Student: The target is the acetolactate synthase small subunit: MKYTLVAWMRDKPGVLNRISGMLRRRNFNIDSLQVSHSETPGISRMTFVVDGDDRVADQVIKQMRKLVDVTRVENITDRPAVLRELALIRVQTTKESRAEILQFCDIYRAQVVDVAMDSLVVQVVGSEEKVDSVLELLQNFGILELVRTGRVALARGSSQKGERRSTAVWKARSMNGQQEKTAA

The starting minibinder is: DEEEYRKDLRFLKIMLNAMKFLAERNDGKYSEIFEEYEKKFKEFKENGLSEEEYLELKELFKEFIQEALEQ

The predicted pose of the binder on its target:
């Protein structure tokens, strides 16, 4: 079963190395990992997907929380969430198949973002189902190269009633423009 | 011509396979519609596919795919 976990961490050298070291030592099965700057200066947000059971997910959360620069960890698997992925797909083309692939991009609301003599790059943004469906279709032409970001996740606003707001988001909206670092 | 006809059949078959993929992931919600469209495709293939029939099936298949993805 796949668990969607979110972690916040300080933007310091070595944080990712400590995370990867912990994951390696404990042999957790990580399906995907995406990290970038958050809405709070100096804080990064990581979305990662763990393949396992409830015990594995709980253990990952506990171990992540023990890391010095990890300020917050949440399991959002059972919460209503917006789940998205970006994929860039280099597909082999001929003069004939190029027109076909353009039509499929229109149907799937995907975009051609690069054109070469014998290939196209197709951008897909959406659910993992949409990305998987486009990949299944494009297999008919030949996939030369695939880049996927992995899952990004954000809890839906409708699920926020009766749930605690993120401390990082709340602090980033301070009236005087100062950034406060808050312990999770 | 014969080459263009083969291209049109291939394009519809690729769409039909994509529809099957989506139908299998939707707990049977689209299975009856998929079977109806698969039957229509086989009937047109057997009797010869006109340009008008091709465009009709292509639009039906496009609508199926877009609805199953819930854009």
């Amino acid at each position: 079963m796949k668990y969607t976990l979110v972690a916040w961490m300080r933007d310091k050298p070595g944080v990712l190395n400590r995370i990867s070291g912990m994951l390696r030592r404990r042999n957790f099965n990580i399906d995907s990992l995406q990290v970038s700057h958050s809405e709070t200066p100096g804080i990064s947000r990581m979305t990662f997907v763990v393949d396992g059971d409830d015990r594995v997910a709980d253990q990952v959360i506990k171990q992540m929380r023990k890391l010095v620069d990890v300020t917050r960890v949440e399991n959002i698997t059972d919460r209503p969430a917006v789940l998205r992925e970006l994929a860039l797909i280099r597909v082999q083309t001929t003069k004939e198949s190029r027109a076909e692939i353009l039509q499929f991009c229109d149907i799937y609301r995907a975009q051609v973002v690069d054109v070469a003599m014998d290939s196209l790059v197709v951008q897909v943004v959406g659910s993992e189902e949409k990305v998987d469906s486009v990949l299944e279709l494009l297999q008919n032409f030949g996939i030369l190269e695939l880049v996927r970001t992995g899952r990004v996740a954000l809890a839906r606003g409708s699920s926020q009633k009766g749930e605690r707001r993120s401390t990082a988001v709340w602090k980033a909206r301070s009236m005087n423009g100062q950034q406060e670092k808050t312990a999770a | 011509d014969e080459e263009e006809y083969r291209k049109d059949l291939r394009f519809l078959k690729i769409m039909l396979n994509a529809m099957k993929f989506l139908a299998e992931r939707n707990d049977g919600k689209y299975s009856e519609i998929f079977e109806e469209y698969e039957k229509k495709f086989k009937e047109f293939k057997e009797n010869g596919l006109s340009e008008e029939e091709y465009l009709e099936l292509k639009e039906l298949f496009k609508e199926f795919i877009q609805e199953a993805l819930e854009q």

Every structure and outcome here is predicted, and none is measured.

The first variant combines F21W, K58W and I65L. Binder F21 lies against target D132, S133 and E136, K58 hydrogen-bonds to target Q103, and I65 touches target I107 and Y108. Does association become less stable?

Tutor: Yes, it is predicted to be far less stable, with no reliable binding pose. The bulky tryptophans may not fit, but no replacement is isolated. The starting design remains the reference, our best so far.

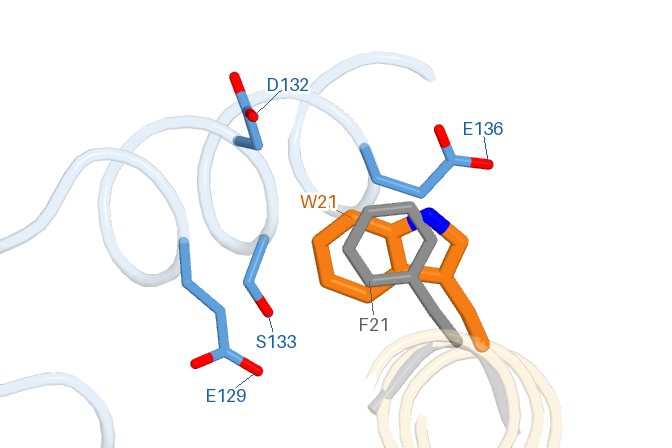
F21W is overlaid on the reference pose near target D132, S133 and E136, with the old side chain gray, the new orange and target residues blue. Here and below, any dashes link polar atoms that lie close in one sampled model; a bond that most other predictions lack is treated as absent in the text.

Student: Binder R10 forms a salt bridge with target E100, I14 touches target F104, L137, N140 and F141, and L22 meets target E129 and S133. Does R10I with I14M and L22I gain or lose affinity?

Tutor: It loses predicted affinity. The salt bridge disappears, M14 misses target L137, and I22 only grazes its partners. Any of these losses could contribute.

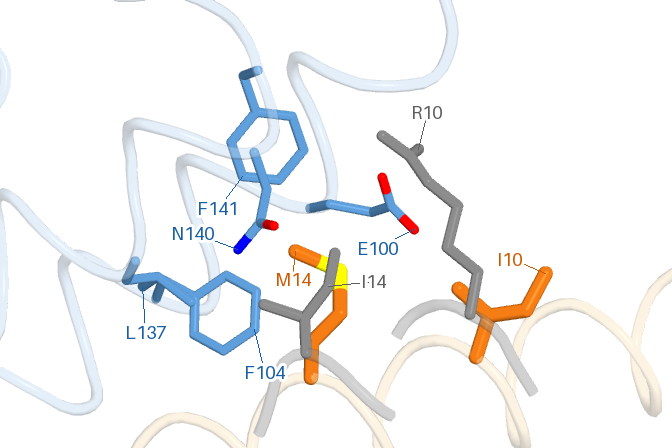
I14M and R10I appear with target E100, F104, L137, N140 and F141.

Student: After L22N alone, beside target E129 and S133, is binding more or less avid?

Tutor: Far less avid, the prediction suggests, and placement becomes uncertain. Short, polar asparagine probably cannot reproduce leucine's packing.

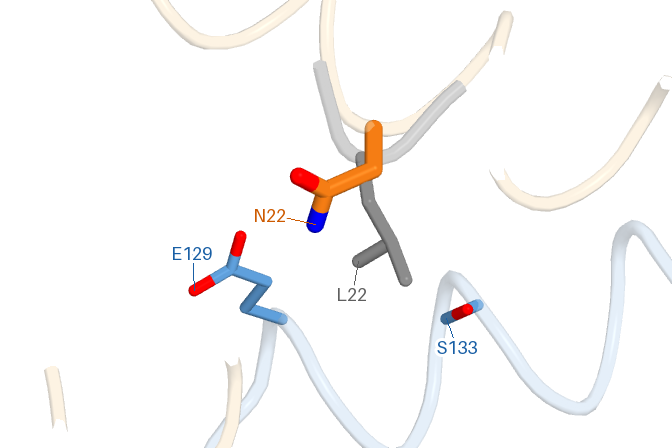
L22N is overlaid on the reference pose near target E129 and S133.

Student: Binder K62 rests against target I107. How does K62Y affect complex formation?

Tutor: It is predicted to be disfavoured, with no dependable pose. A rigid ring may fit less easily than flexible lysine.

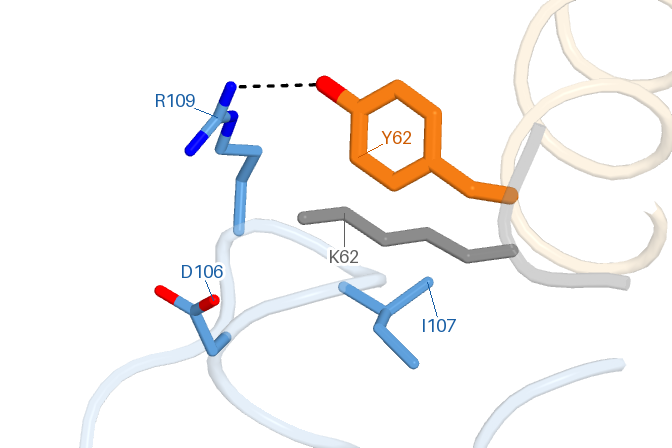
K62Y appears with target D106, I107 and R109.

Student: What follows from K58Q, where lysine hydrogen-bonds to target Q103?

Tutor: Decline, as modelled. Glutamine scarcely reaches Q103, perhaps because it is shorter, and binder I14 loses contact with target F141.

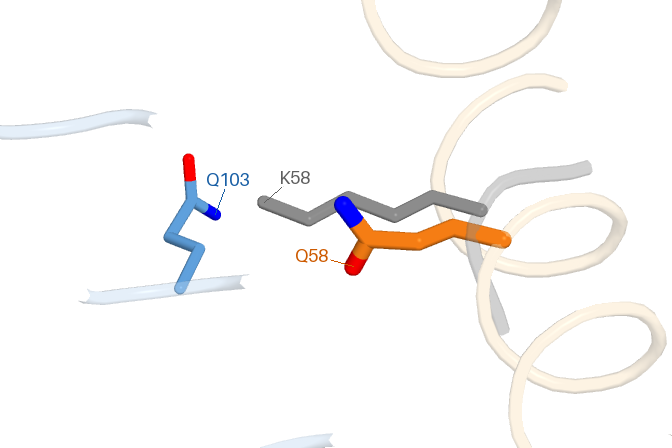
K58Q appears with target Q103.

Student: Binder M15 sits against target F104 and I107. Does M15K destabilize association?

Tutor: Yes, greatly, in the prediction, and no convincing pose remains. Burying a charge against these hydrophobic residues is probably costly.

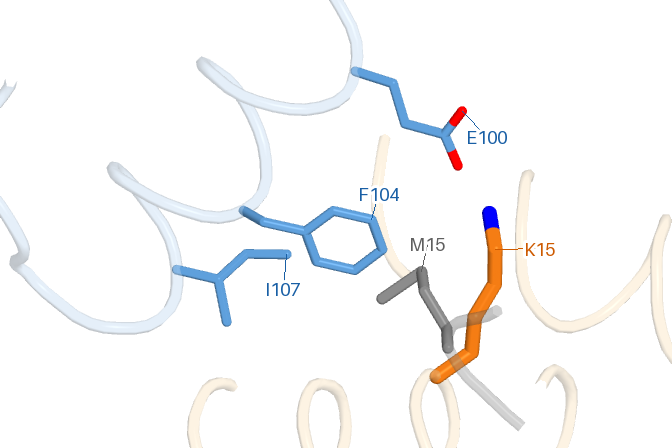
M15K appears with target E100, F104 and I107.

Student: Binder K7 touches target E96. Does K7E gain or lose affinity?

Tutor: It loses much of its predicted affinity, and its placement is unresolved. The new negative charge probably repels E96.

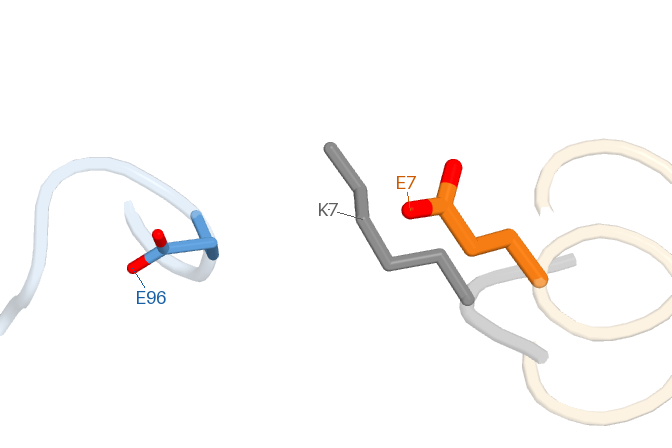
K7E appears with target E96.

Student: K7R, F21W and K58V change the residues facing target E96, the D132/S133/E136 patch and Q103, respectively. Is binding more or less avid?

Tutor: Much less avid, by prediction, with no trustworthy pose. Both variants containing F21W fare badly, but both also replace K58, so the cause remains open.

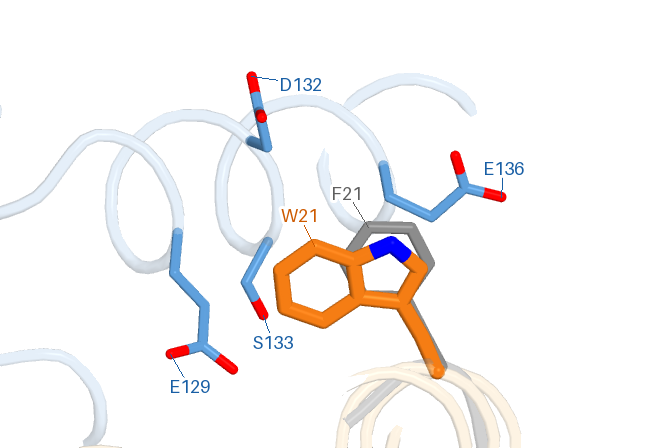
F21W is overlaid on the reference pose near target E129, D132, S133 and E136.

Student: Q71, at the binder's end, has no lasting target contact. What does Q71E do to complex formation?

Tutor: Formation is predicted to be favoured, making this the reference. E71 has no lasting contact either, and binder I14 loses target F141, so the contacts do not explain the gain.

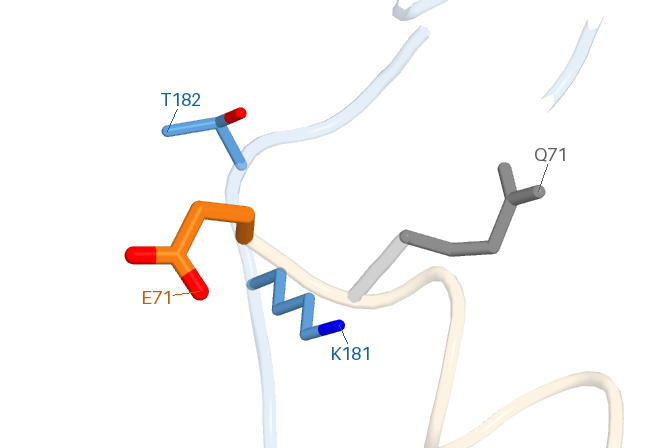
Q71E appears with target K181 and T182, with the old binder overlaid on the new pose.

Student: Binder F11 lies against target E100, Q103 and F104. What does F11H bring?

Tutor: Decline, and a large predicted one, leaving the pose uncertain. Histidine's more polar ring may be a poor partner for F104.

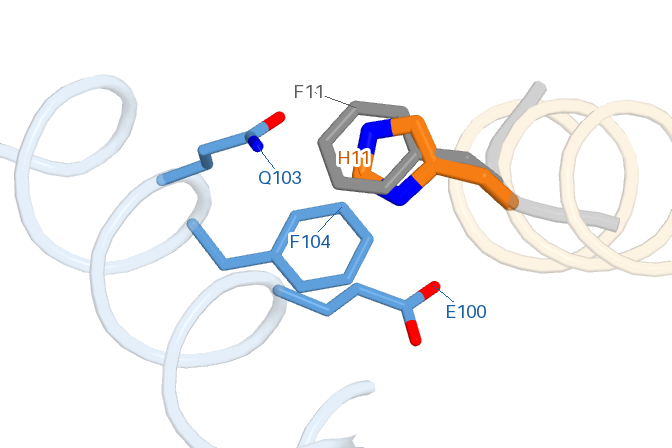
F11H appears with target E100, Q103 and F104.

Student: Does E71I, replacing the binder's unengaged terminal glutamate, make association less stable?

Tutor: No, computed association becomes more stable, and this becomes the reference. I71 now contacts target Y108 and K130, probably extending the hydrophobic interface over the tyrosine ring and lysine's carbon chain.

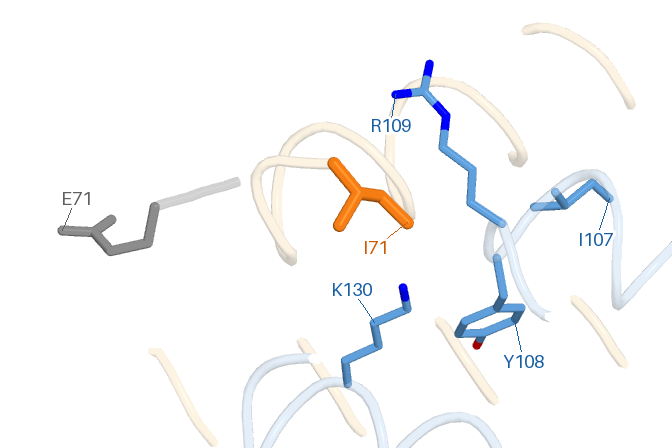
E71I appears with target Y108 and K130, with the old binder overlaid on the new pose.

Student: Binder M15 touches target F104 and I107, N26 hydrogen-bonds to target E129, and Q66 to the backbone of target I107. Does M15L with N26H and Q66R gain or lose affinity?

Tutor: It gains predicted affinity, and all three enter the reference. L15 keeps methionine's partners, H26 adds packing to the E129 hydrogen bond, and binder F11 gains target I107. R66 hydrogen-bonds to the backbone of target D106 and I107, and touches target R109 despite their like charges. The added contacts plausibly help, though no single replacement can be credited.

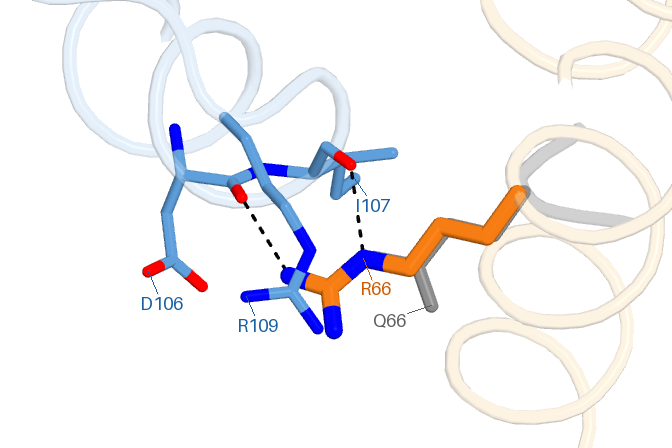
Q66R appears with target D106, I107 and R109.

Student: Binder I65 touches target I107 and Y108, L69 touches target Y108, E129 and K130, and I71 shares Y108 and K130. After I65R, L69K and I71R, is binding more or less avid?

Tutor: Far less avid, it seems from the prediction, with no settled pose. Together they probably spoil hydrophobic packing and crowd positive charge near target R109 and K130.

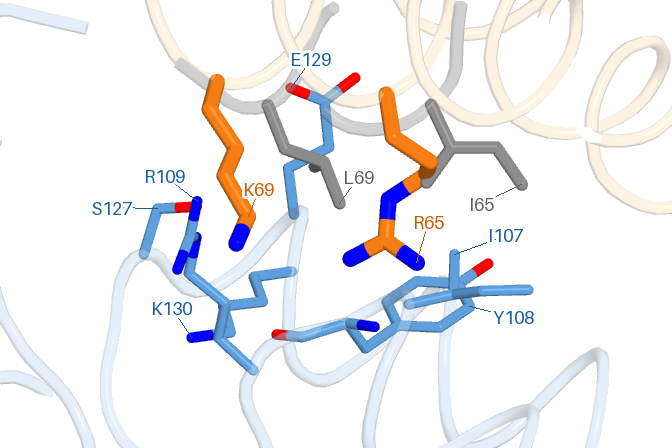
I65R and L69K are overlaid on the reference pose near target I107, Y108, R109 and K130.

Student: Binder E3 has no steady partner, F11 meets target E100, Q103, F104 and I107, and I65 meets target I107 and Y108. How do E3K, F11L and I65R affect complex formation?

Tutor: It is predicted to be strongly disfavoured, without a reliable pose. I65R is again a suspect, putting charge on a hydrophobic patch, but its effect is not isolated.

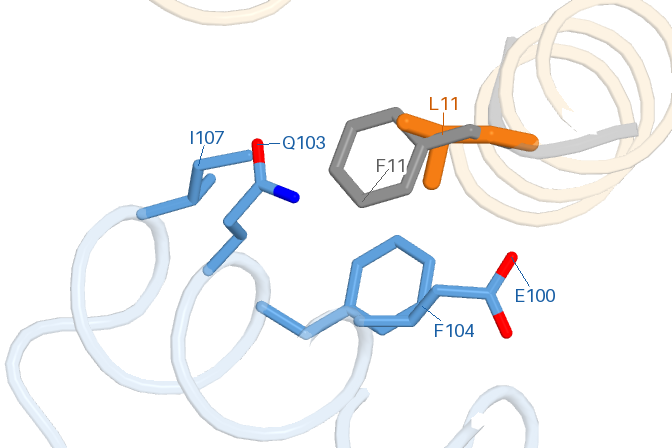
F11L is overlaid on the reference pose near target E100, Q103, F104 and I107.

Student: Binder F11 has those same partners, I14 touches target F104, L137 and N140, and F21 covers target D132, S133 and E136. What is the consequence of F11V, I14H and F21K?

Tutor: None, roughly, for predicted binding, so the reference stays. The pose shifts: V11 keeps only target E100, H14 meets target F104, N140 and F141, K21 grazes target E136, and L22 loses target S133. A new salt bridge from binder R25 to target E136 and a hydrogen bond from binder Y54 to target Q103 may compensate.

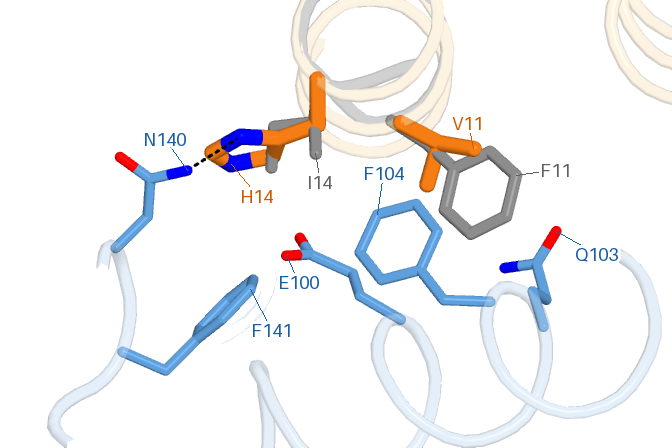
I14H and F11V appear with target E100, F104, N140 and F141, with the old binder overlaid on the new pose.

Student: Binder L15 contacts target F104 and I107, L22 target E129 and S133, and L69 target Y108, E129 and K130. Do L15I, L22A and L69A destabilize association?

Tutor: Yes, modelled association is far less stable, and no clear pose emerges. The alanines probably leave gaps, though isoleucine's different branching could also matter.

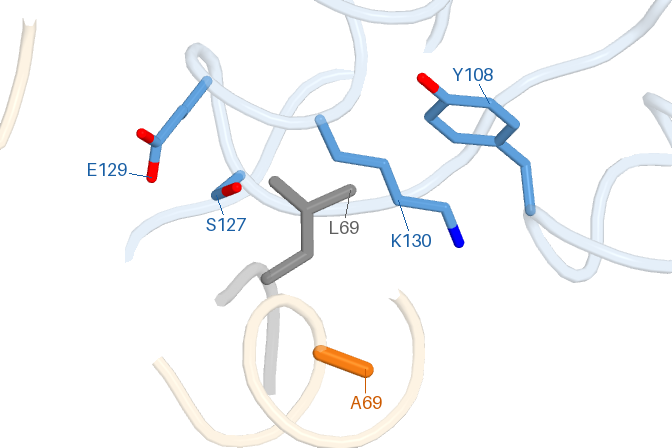
L69A is overlaid on the reference pose near target Y108, E129 and K130.

Student: Binder K7 now only brushes target E96 and E100. Does K7R alone gain or lose affinity?

Tutor: Neither; predicted affinity is about the same, and the reference stands. R7 lies against E96 and forms a salt bridge, whose benefit may be offset by the cost of shedding water.

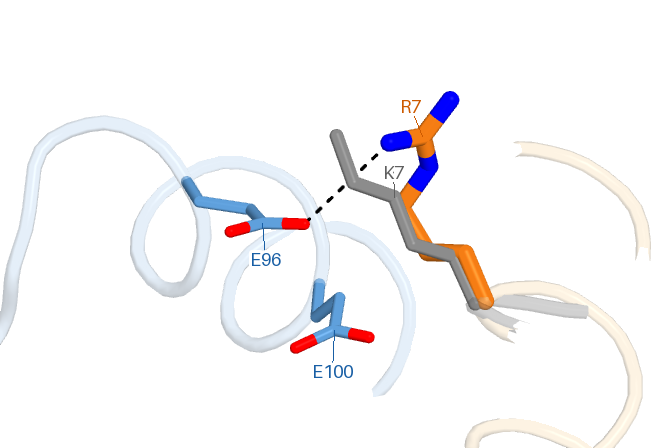
K7R appears with target E96 and E100.

Student: After E3N, at a binder position without lasting target contact, is binding more or less avid?

Tutor: Apparently neither; computed binding looks unchanged, so E3 stays. Binder R66 gains packing against target I107, but N3 remains unengaged, which may be why little changes.

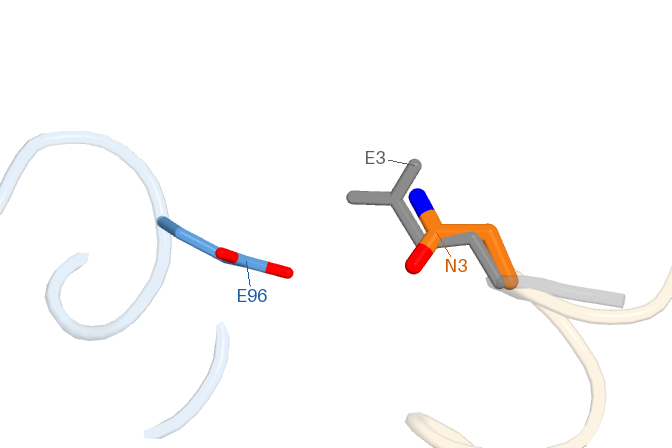
E3N appears with target E96.

Student: Which design is best overall?

Tutor: The reference carrying M15L, N26H, Q66R and Q71I has a confidently modelled interface and is predicted to bind far better than the start. Its sequence is: DEEEYRKDLRFLKILLNAMKFLAERHDGKYSEIFEEYEKKFKEFKENGLSEEEYLELKELFKEFIREALEI

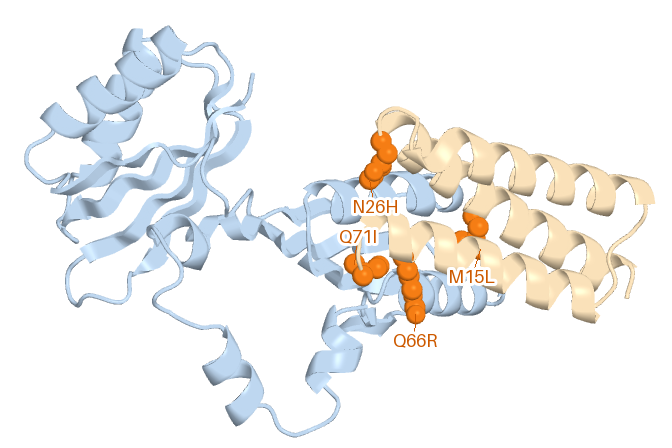
The final complex shows the target in pale blue and the binder in pale orange, with changed side chains as orange spheres.

Student: What does this target want from a binder?

Tutor: The predictions favor hydrophobic side chains over target F104, I107, Y108 and L137, supplied by binder F11, I14 and L15 on the first helix, I65 and L69 on the third, and terminal I71. Binder F21 and L22 cover the stretch from target E129 to E136, although positions 11, 14 and 21 can change together with a shifted pose.

Around that core, they favor hydrogen bonds from binder H26, K58 and R66, a flexible lysine at 62, and positive residues at 7 and 10 facing target E96 and E100. They argue against an acid at binder position 7, histidine at 11, lysine at 15, asparagine at 22, glutamine at 58 and tyrosine at 62. Combined replacements also caution against enlarging F21, shrinking the interface leucines, or making 65, 69 and 71 positive.